Student: The target is a DUF3885 domain-containing protein: MHKSEYRTFLDNNFKGLKVRTPLFYSWDIGIRFNLQIDAANDEDYFHEVNFRASSIFNDAFKTSDSIFLIFMDYKNKRSKIRLSNYIFKQIKNLEKINLCFTKENQYYSGTSNICIIKTKKEEVIFQNIFKAIANSDFEDREPRLDKSCFSSKEVYFVNLSKKIIFNMYDDRGLDIIASDKEILKSLYEKYNDWVLDYDREKIDKVFL

The starting design is a 78-residue minibinder: MSKEEIEKALEKAKKAAKKQGLLFAPATPEDIEKGEKVEFLGMEAYILERAGRKFAFVPFDPENPEFLKALKKILKKN

The two are predicted to dock like this:
């Protein structure tokens, strides 16, 4: 069971962090990236969203890196996370992977159901996960993680070696945080044009 | 309100928004800054285009009494 390893990792590297959206506002060392462009059509728009998310992810997570994939659902007070969810179909060799199911109080009086999946970047079809996340608010688009208009599903990628937590929250953006600013400095520089304008002043104070 | 009641109210609000040609989604701080503020079913909402669609963006705050009051009113409406 990887629950204690996950909690130990957080205690050692992200002391005091509650892993939830909006992740950027919960930690001092992070970047919020804008995934959107002005586009004439859906094909170009969502392609760019996935391209930006994947570009940042590929620089933050290397092929053989060990990761936690954290899947949270806060709407299912007494229900367990179901393995039929689209996200589990994007994990190669799932039958060989130890899954940890737990519950935590993370939102106002409510319990979140959490699945902790220890795997490798190469075992996860992350582009398909990002596609499903990007469709969250567009009810006519597939694939999806949640049928509801206000999705209760949250996905976090944790890089154990690099001490990075990555959360694409929808087509508009993603949050990436780290235990130390030097870990993110190259991403800040390389993808500076994609830093979300609304949060740029705060982000610049950390990395300039 | 229970999580189930909140979800049911939001689904009703989504259906009402659709009849007006609007998609329905949670607001970010950027949406609140940029959007046109309106009242929608007793909720504060912000109208903005996103990916070629009109959205009614609603600040989702289940600890806000006014938000919860609006959701309860939606549930009572048939």
């Amino acid at each position: 069971m990887h629950k204690s390893e996950y909690r130990t990792f957080l205690d050692n590297n992200f002391k005091g962090l509650k892993v939830r959206t909006p992740l950027f506002y919960s930690w001092d060392i992070g970047i919020r990236f804008n995934l959107q462009i002005d586009a004439a059509n859906d094909e170009d728009y969502f392609h760019e969203v996935n391209f930006r998310a994947s570009s940042i992810f590929n620089d933050a997570f290397k092929t053989s890196d060990s990761i936690f994939l954290i899947f949270m659902d806060y709407k299912n007070k007494r229900s367990k996370i179901r393995l039929s969810n689209y996200i589990f179909k994007q994990i190669k060799n799932l039958e060989k992977i130890n899954l940890c199911f737990t519950k935590e109080n993370q939102y106002y009086s409510g319990t979140s159901n959490i699945c902790i999946i220890k795997t490798k970047k190469e075992e996860v079809i992350f582009q398909n996960i990002f596609k499903a996340i990007a469709n969250s608010d567009f009810e006519d688009r597939e694939p999806r993680l949640d049928k509801s208009c206000f999705s209760s599903k949250e996905v976090y990628f944790v890089n154990l070696s690099k001490k990075i937590i990555f959360n694409m929250y929808d087509d508009r953006g993603l949050d990436i945080i780290a235990s130390d600013k030097e870990i993110l400095k190259s991403l800040y520089e390389k993808y500076n044009d994609w830093v979300l304008d609304y949060d740029r002043e705060k982000i610049d104070k950390v990395f300039l | 309100m229970s999580k189930e009641e909140i979800e049911k109210a939001l689904e009703k609000a989504k259906k009402a928004a659709k009849k007006q040609g609007l998609l329905f989604a949670p607001a970010t701080p950027e949406d609140i800054e940029k959007g046109e503020k309106v009242e929608f079913l007793g909720m504060e909402a912000y109208i903005l285009e996103r990916a070629g669609r009109k959205f009614a963006f609603v600040p989702f705050d289940p600890e806000n009494p006014e938000f919860l009051k609006a959701l309860k009113k939606i549930l009572k409406k048939n």

How does it sit?

Tutor: Every structure and outcome here is predicted, not measured. The binder's first helix runs past target Tyr74, Cys149 and Glu139. Binder Leu10, Phe24, Pro26 and Phe60 surround target Phe150, while binder Arg50 pairs with target Asp137, Asp170 and Asp171.

Student: Binder Ala25, on the first strand, rests against target Asp137. I claim A25Y binds better. Agree or disagree?

Tutor: Disagree; predicted binding is far worse. No reliable pose emerges, perhaps because a tyrosine ring cannot fit where a methyl group sits.

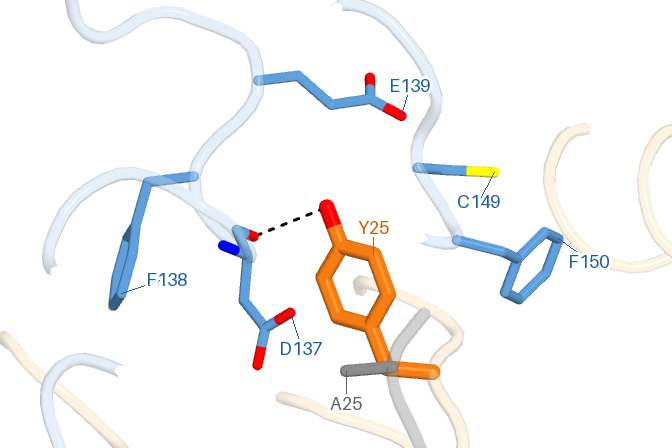
A25Y near target Asp137 and Phe150, with the old side chain gray, the new one orange and target residues blue. Dashes in these pictures mark polar contacts in a single prediction; the text counts only contacts that most of the models share.

Student: Binder Lys18, in the first helix, forms a salt bridge with target Glu139. Is K18H expected to increase affinity?

Tutor: No; a decrease is expected. Histidine hydrogen-bonds to that glutamate but, being mostly neutral, probably attracts it less.

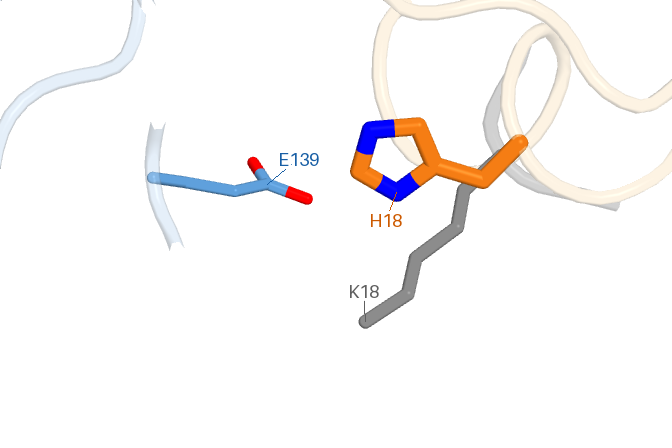
K18H beside target Glu139.

Student: Binder Glu4 grazes target Lys75, while the binder's loop residues Phe60 and Glu63 touch target Phe150 and Tyr108, respectively. Does E4D/F60Q/E63N cost anything?

Tutor: Yes, predicted binding drops. Binder Asp4 grazes target Asn76, Gln60 still meets target Phe150, and Asn63 has no lasting partner. Losing an aromatic ring may hurt, but these changes aren't separated.

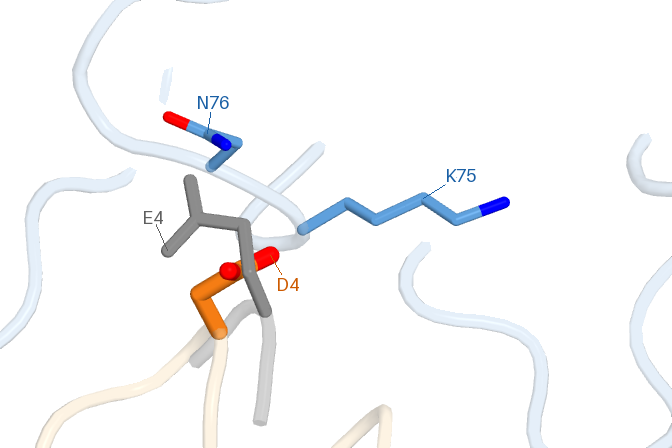
E4D near target Lys75 and Asn76.

Student: Binder Lys14 pairs with target Glu139, Thr28 touches target Arg172, and Arg50 engages the target's aspartates. With K14L/T28E/R50Y, would binding stay the same?

Tutor: No, it is predicted to fall sharply, leaving no dependable pose. Removing positive charges from an acidic surface is a plausible cause, though no single change can be blamed.

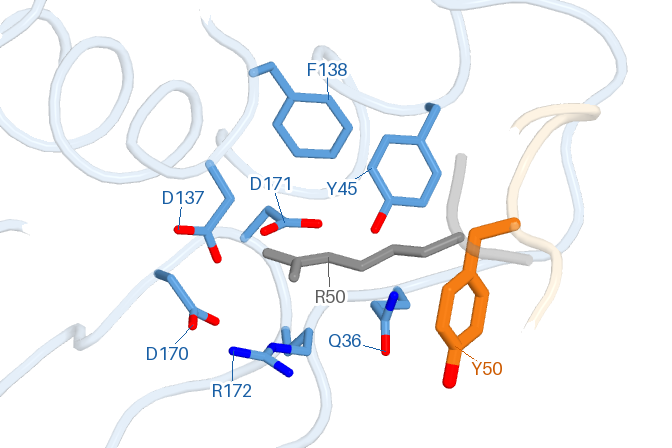
R50Y, laid onto the earlier design's pose, near target Asp137, Asp170 and Asp171.

Student: Binder Glu33, in the second helix, lies against target Tyr198. Your call on E33D: keep, cut, or indifferent?

Tutor: Keep; modelled binding improves, making this the incumbent. Aspartate touches the same tyrosine. A shorter side chain may fit more comfortably, but the contacts don't explain the gain.

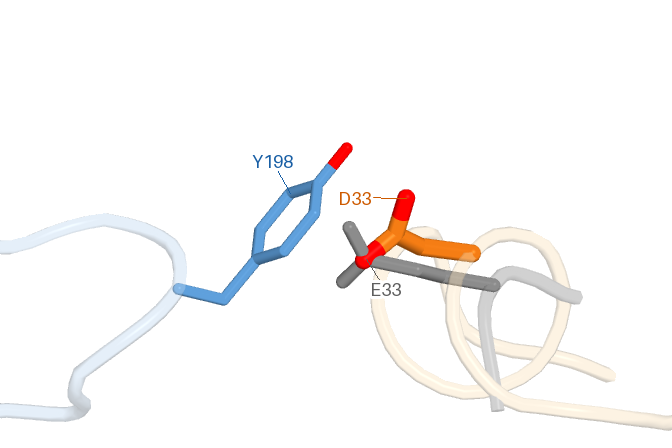
E33D beside target Tyr198.

Student: Binder Pro62, in a loop, meets target Tyr108. I claim P62W beats the incumbent. Agree?

Tutor: Disagree; it is predicted to bind much worse. Tryptophan still meets that tyrosine, but the binder's first helix loses hydrogen bonds to target Thr111, Ser148 and Cys149. Added bulk or lost loop rigidity may shift the binder.

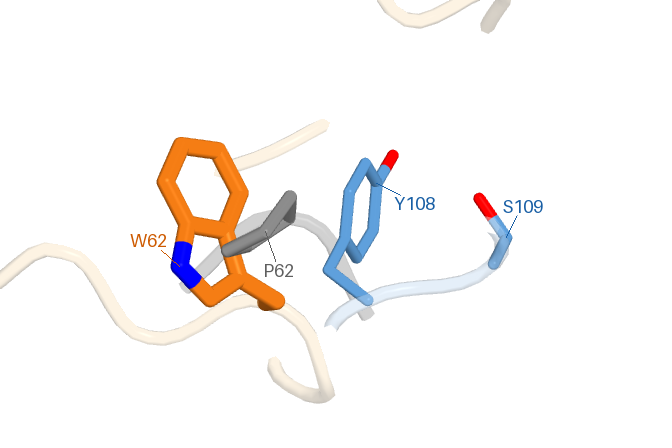
P62W near target Tyr108 and Ser109.

Student: Binder Leu10 presses against target Phe150 from the first helix. Should L10A raise affinity?

Tutor: No; a large decrease is expected. Alanine hardly reaches the ring, probably leaving a gap in the hydrophobic cluster.

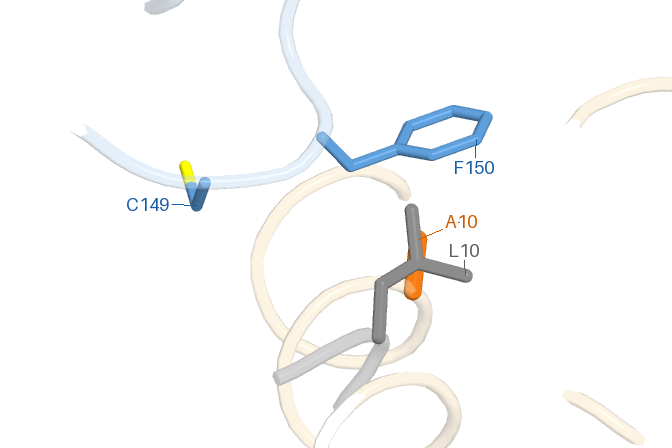
L10A near target Cys149 and Phe150.

Student: Binder Lys3 hydrogen-bonds to the backbone of target Tyr74 and Thr111. Does K3E cost us anything?

Tutor: Yes, computed binding weakens. Glutamate touches target Lys75 and bonds to the backbone of target Asn76 instead. A carboxylate cannot donate hydrogen bonds to backbone carbonyls as lysine can, which may explain the loss.

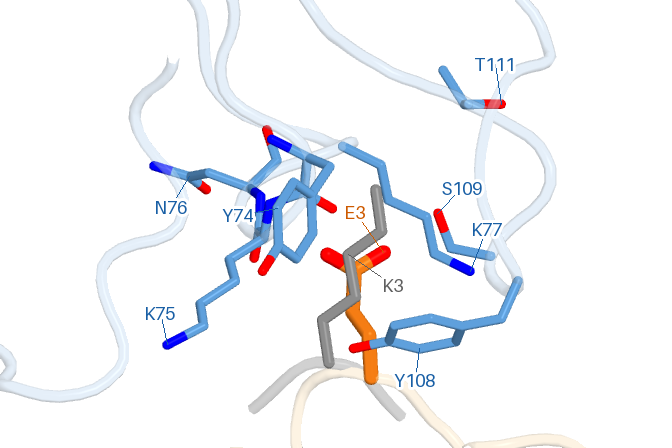
K3E near target Tyr74, Lys75, Asn76 and Thr111.

Student: If K3D alone replaced that same backbone-binding lysine, would binding hold?

Tutor: No, a decrease is predicted. Aspartate touches target Asn76 and hydrogen-bonds to target Ser109. Both acids find new partners, yet neither seems to compensate for lysine's bonds.

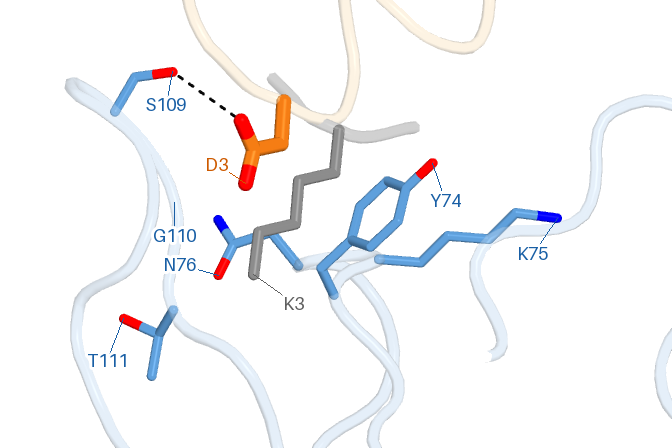
K3D near target Tyr74, Asn76 and Ser109.

Student: Binder Ala51, in a loop, nestles against target Tyr45 and Phe138. Keep, cut, or indifferent on A51Q?

Tutor: Cut; predicted binding worsens greatly. Glutamine retains both neighbours, but the binder's first helix loses hydrogen bonds to target Ser148 and Cys149. A longer, polar side chain in this aromatic niche may nudge the binder out of position.

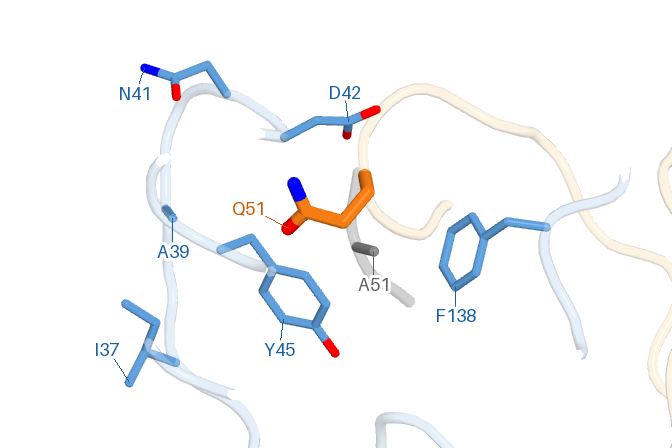
A51Q near target Tyr45 and Phe138.

Student: Binder Glu11 bonds to target Cys149's backbone, Ala25 touches target Asp137, and Pro29 meets target Tyr25 and Tyr198. I claim E11D/A25L/P29L binds better. Agree?

Tutor: Disagree; the prediction is far worse, with no convincing placement. Crowding at binder position 25 would echo A25Y, although either other change could contribute.

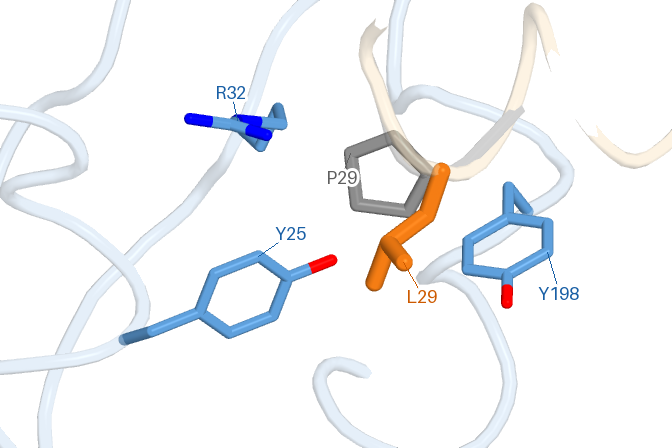
P29L near target Tyr25, Arg32 and Tyr198.

Student: Binder Lys14 pairs with target Glu139, Phe24 covers target Cys149 and Phe150, and Thr28 touches target Arg172. Is K14T/F24Y/T28D expected to increase affinity?

Tutor: No; a decrease is expected. Binder Thr14 loses the salt bridge, and Tyr24 retains only target Phe150. Binder Asp28 gains a bridge to target Arg172 but sits near target Asp170. Repulsion and lost contacts may together outweigh that gain.

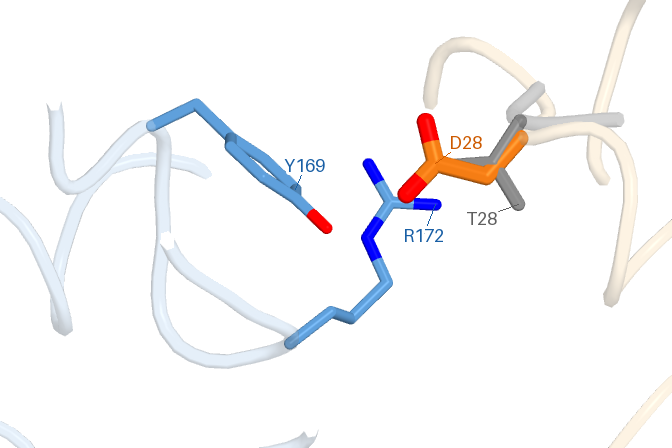
T28D near target Tyr169 and Arg172.

Student: Binder Leu10 meets target Phe150, Asp33 meets target Tyr198, and Phe57, on the fourth strand, brushes target Arg172. Does L10Y/D33N/F57M cost anything?

Tutor: No, it gains predicted binding and becomes the incumbent. Each new residue keeps the same partner. Binder Glu30 picks up target Leu196, and the first helix trades several contacts. This step alone cannot assign the credit.

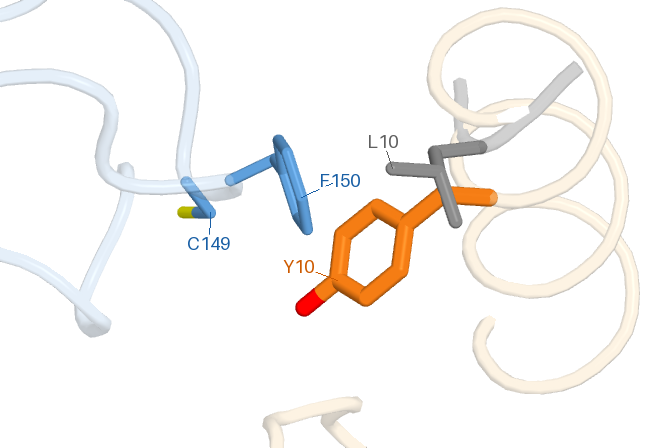
L10Y near target Cys149 and Phe150.

Student: Binder Tyr10 now lies against target Phe150. If Y10L were the only difference, would binding remain the same?

Tutor: No, it is predicted to increase, so this becomes the incumbent. Leucine keeps that contact, while binder Glu11 and Lys14 regain target Cys149. Leucine probably seats the helix better, and the previous gain apparently comes from D33N/F57M, despite the tyrosine.

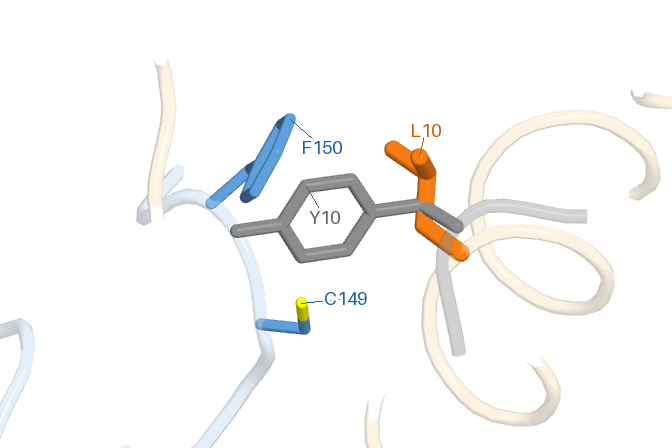
Y10L near target Cys149 and Phe150.

Student: Binder Phe60 touches both target Tyr108 and Phe150. Your call on F60V: keep, cut, or indifferent?

Tutor: Cut; modelled binding worsens. Valine reaches only target Phe150, and binder Glu11 and Phe24 lose target Cys149. Valine seems too short to span both rings.

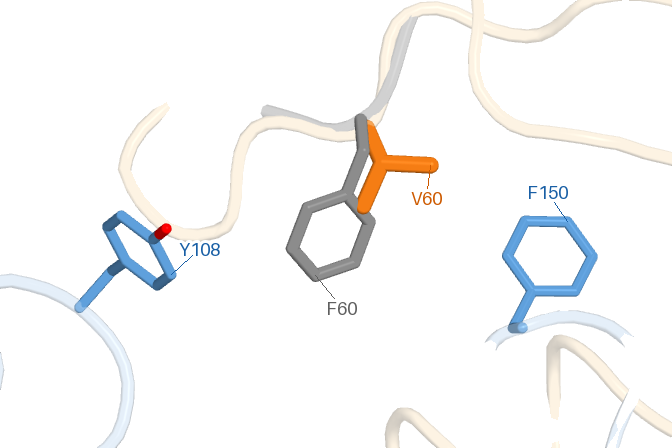
F60V near target Tyr108 and Phe150.

Student: Which design comes out best overall?

Tutor: The one carrying E33N/F57M relative to the start, with far better predicted binding and a confidently modelled interface: MSKEEIEKALEKAKKAAKKQGLLFAPATPEDINKGEKVEFLGMEAYILERAGRKFAMVPFDPENPEFLKALKKILKKN

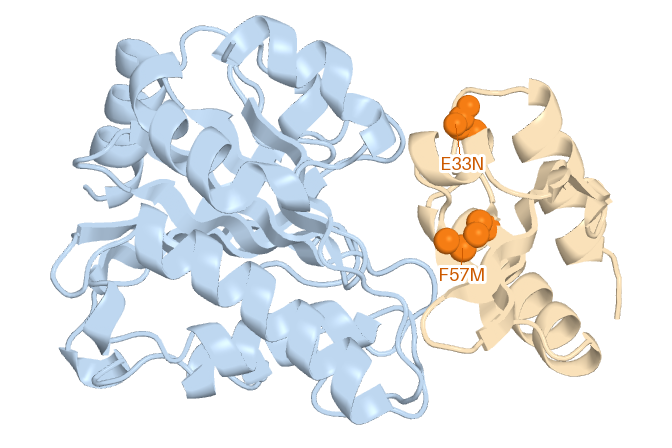
The final complex, with the target pale blue, the binder pale orange and the E33N/F57M side chains as orange spheres.

Student: What does this target want from a binder?

Tutor: The predictions favor a close hydrophobic fit around target Phe150, supplied by binder Leu10, Phe24, Pro26 and Phe60. Leucine outperforms both alanine and tyrosine at position 10, and phenylalanine outperforms valine at 60.

They also favor positive side chains: binder Lys3 for the target backbone at Tyr74, and binder Lys18 for target Glu139. Binder Lys14 and Arg50 probably matter at the acidic surface too, though that evidence comes from combined changes.

Near target Tyr198, they prefer a short polar residue at binder position 33, with asparagine supported only alongside binder Met57. They disfavor acids at binder position 3 and bulky replacements for binder Ala25, Ala51 and Pro62, where a larger side chain can cost distant contacts or the whole pose.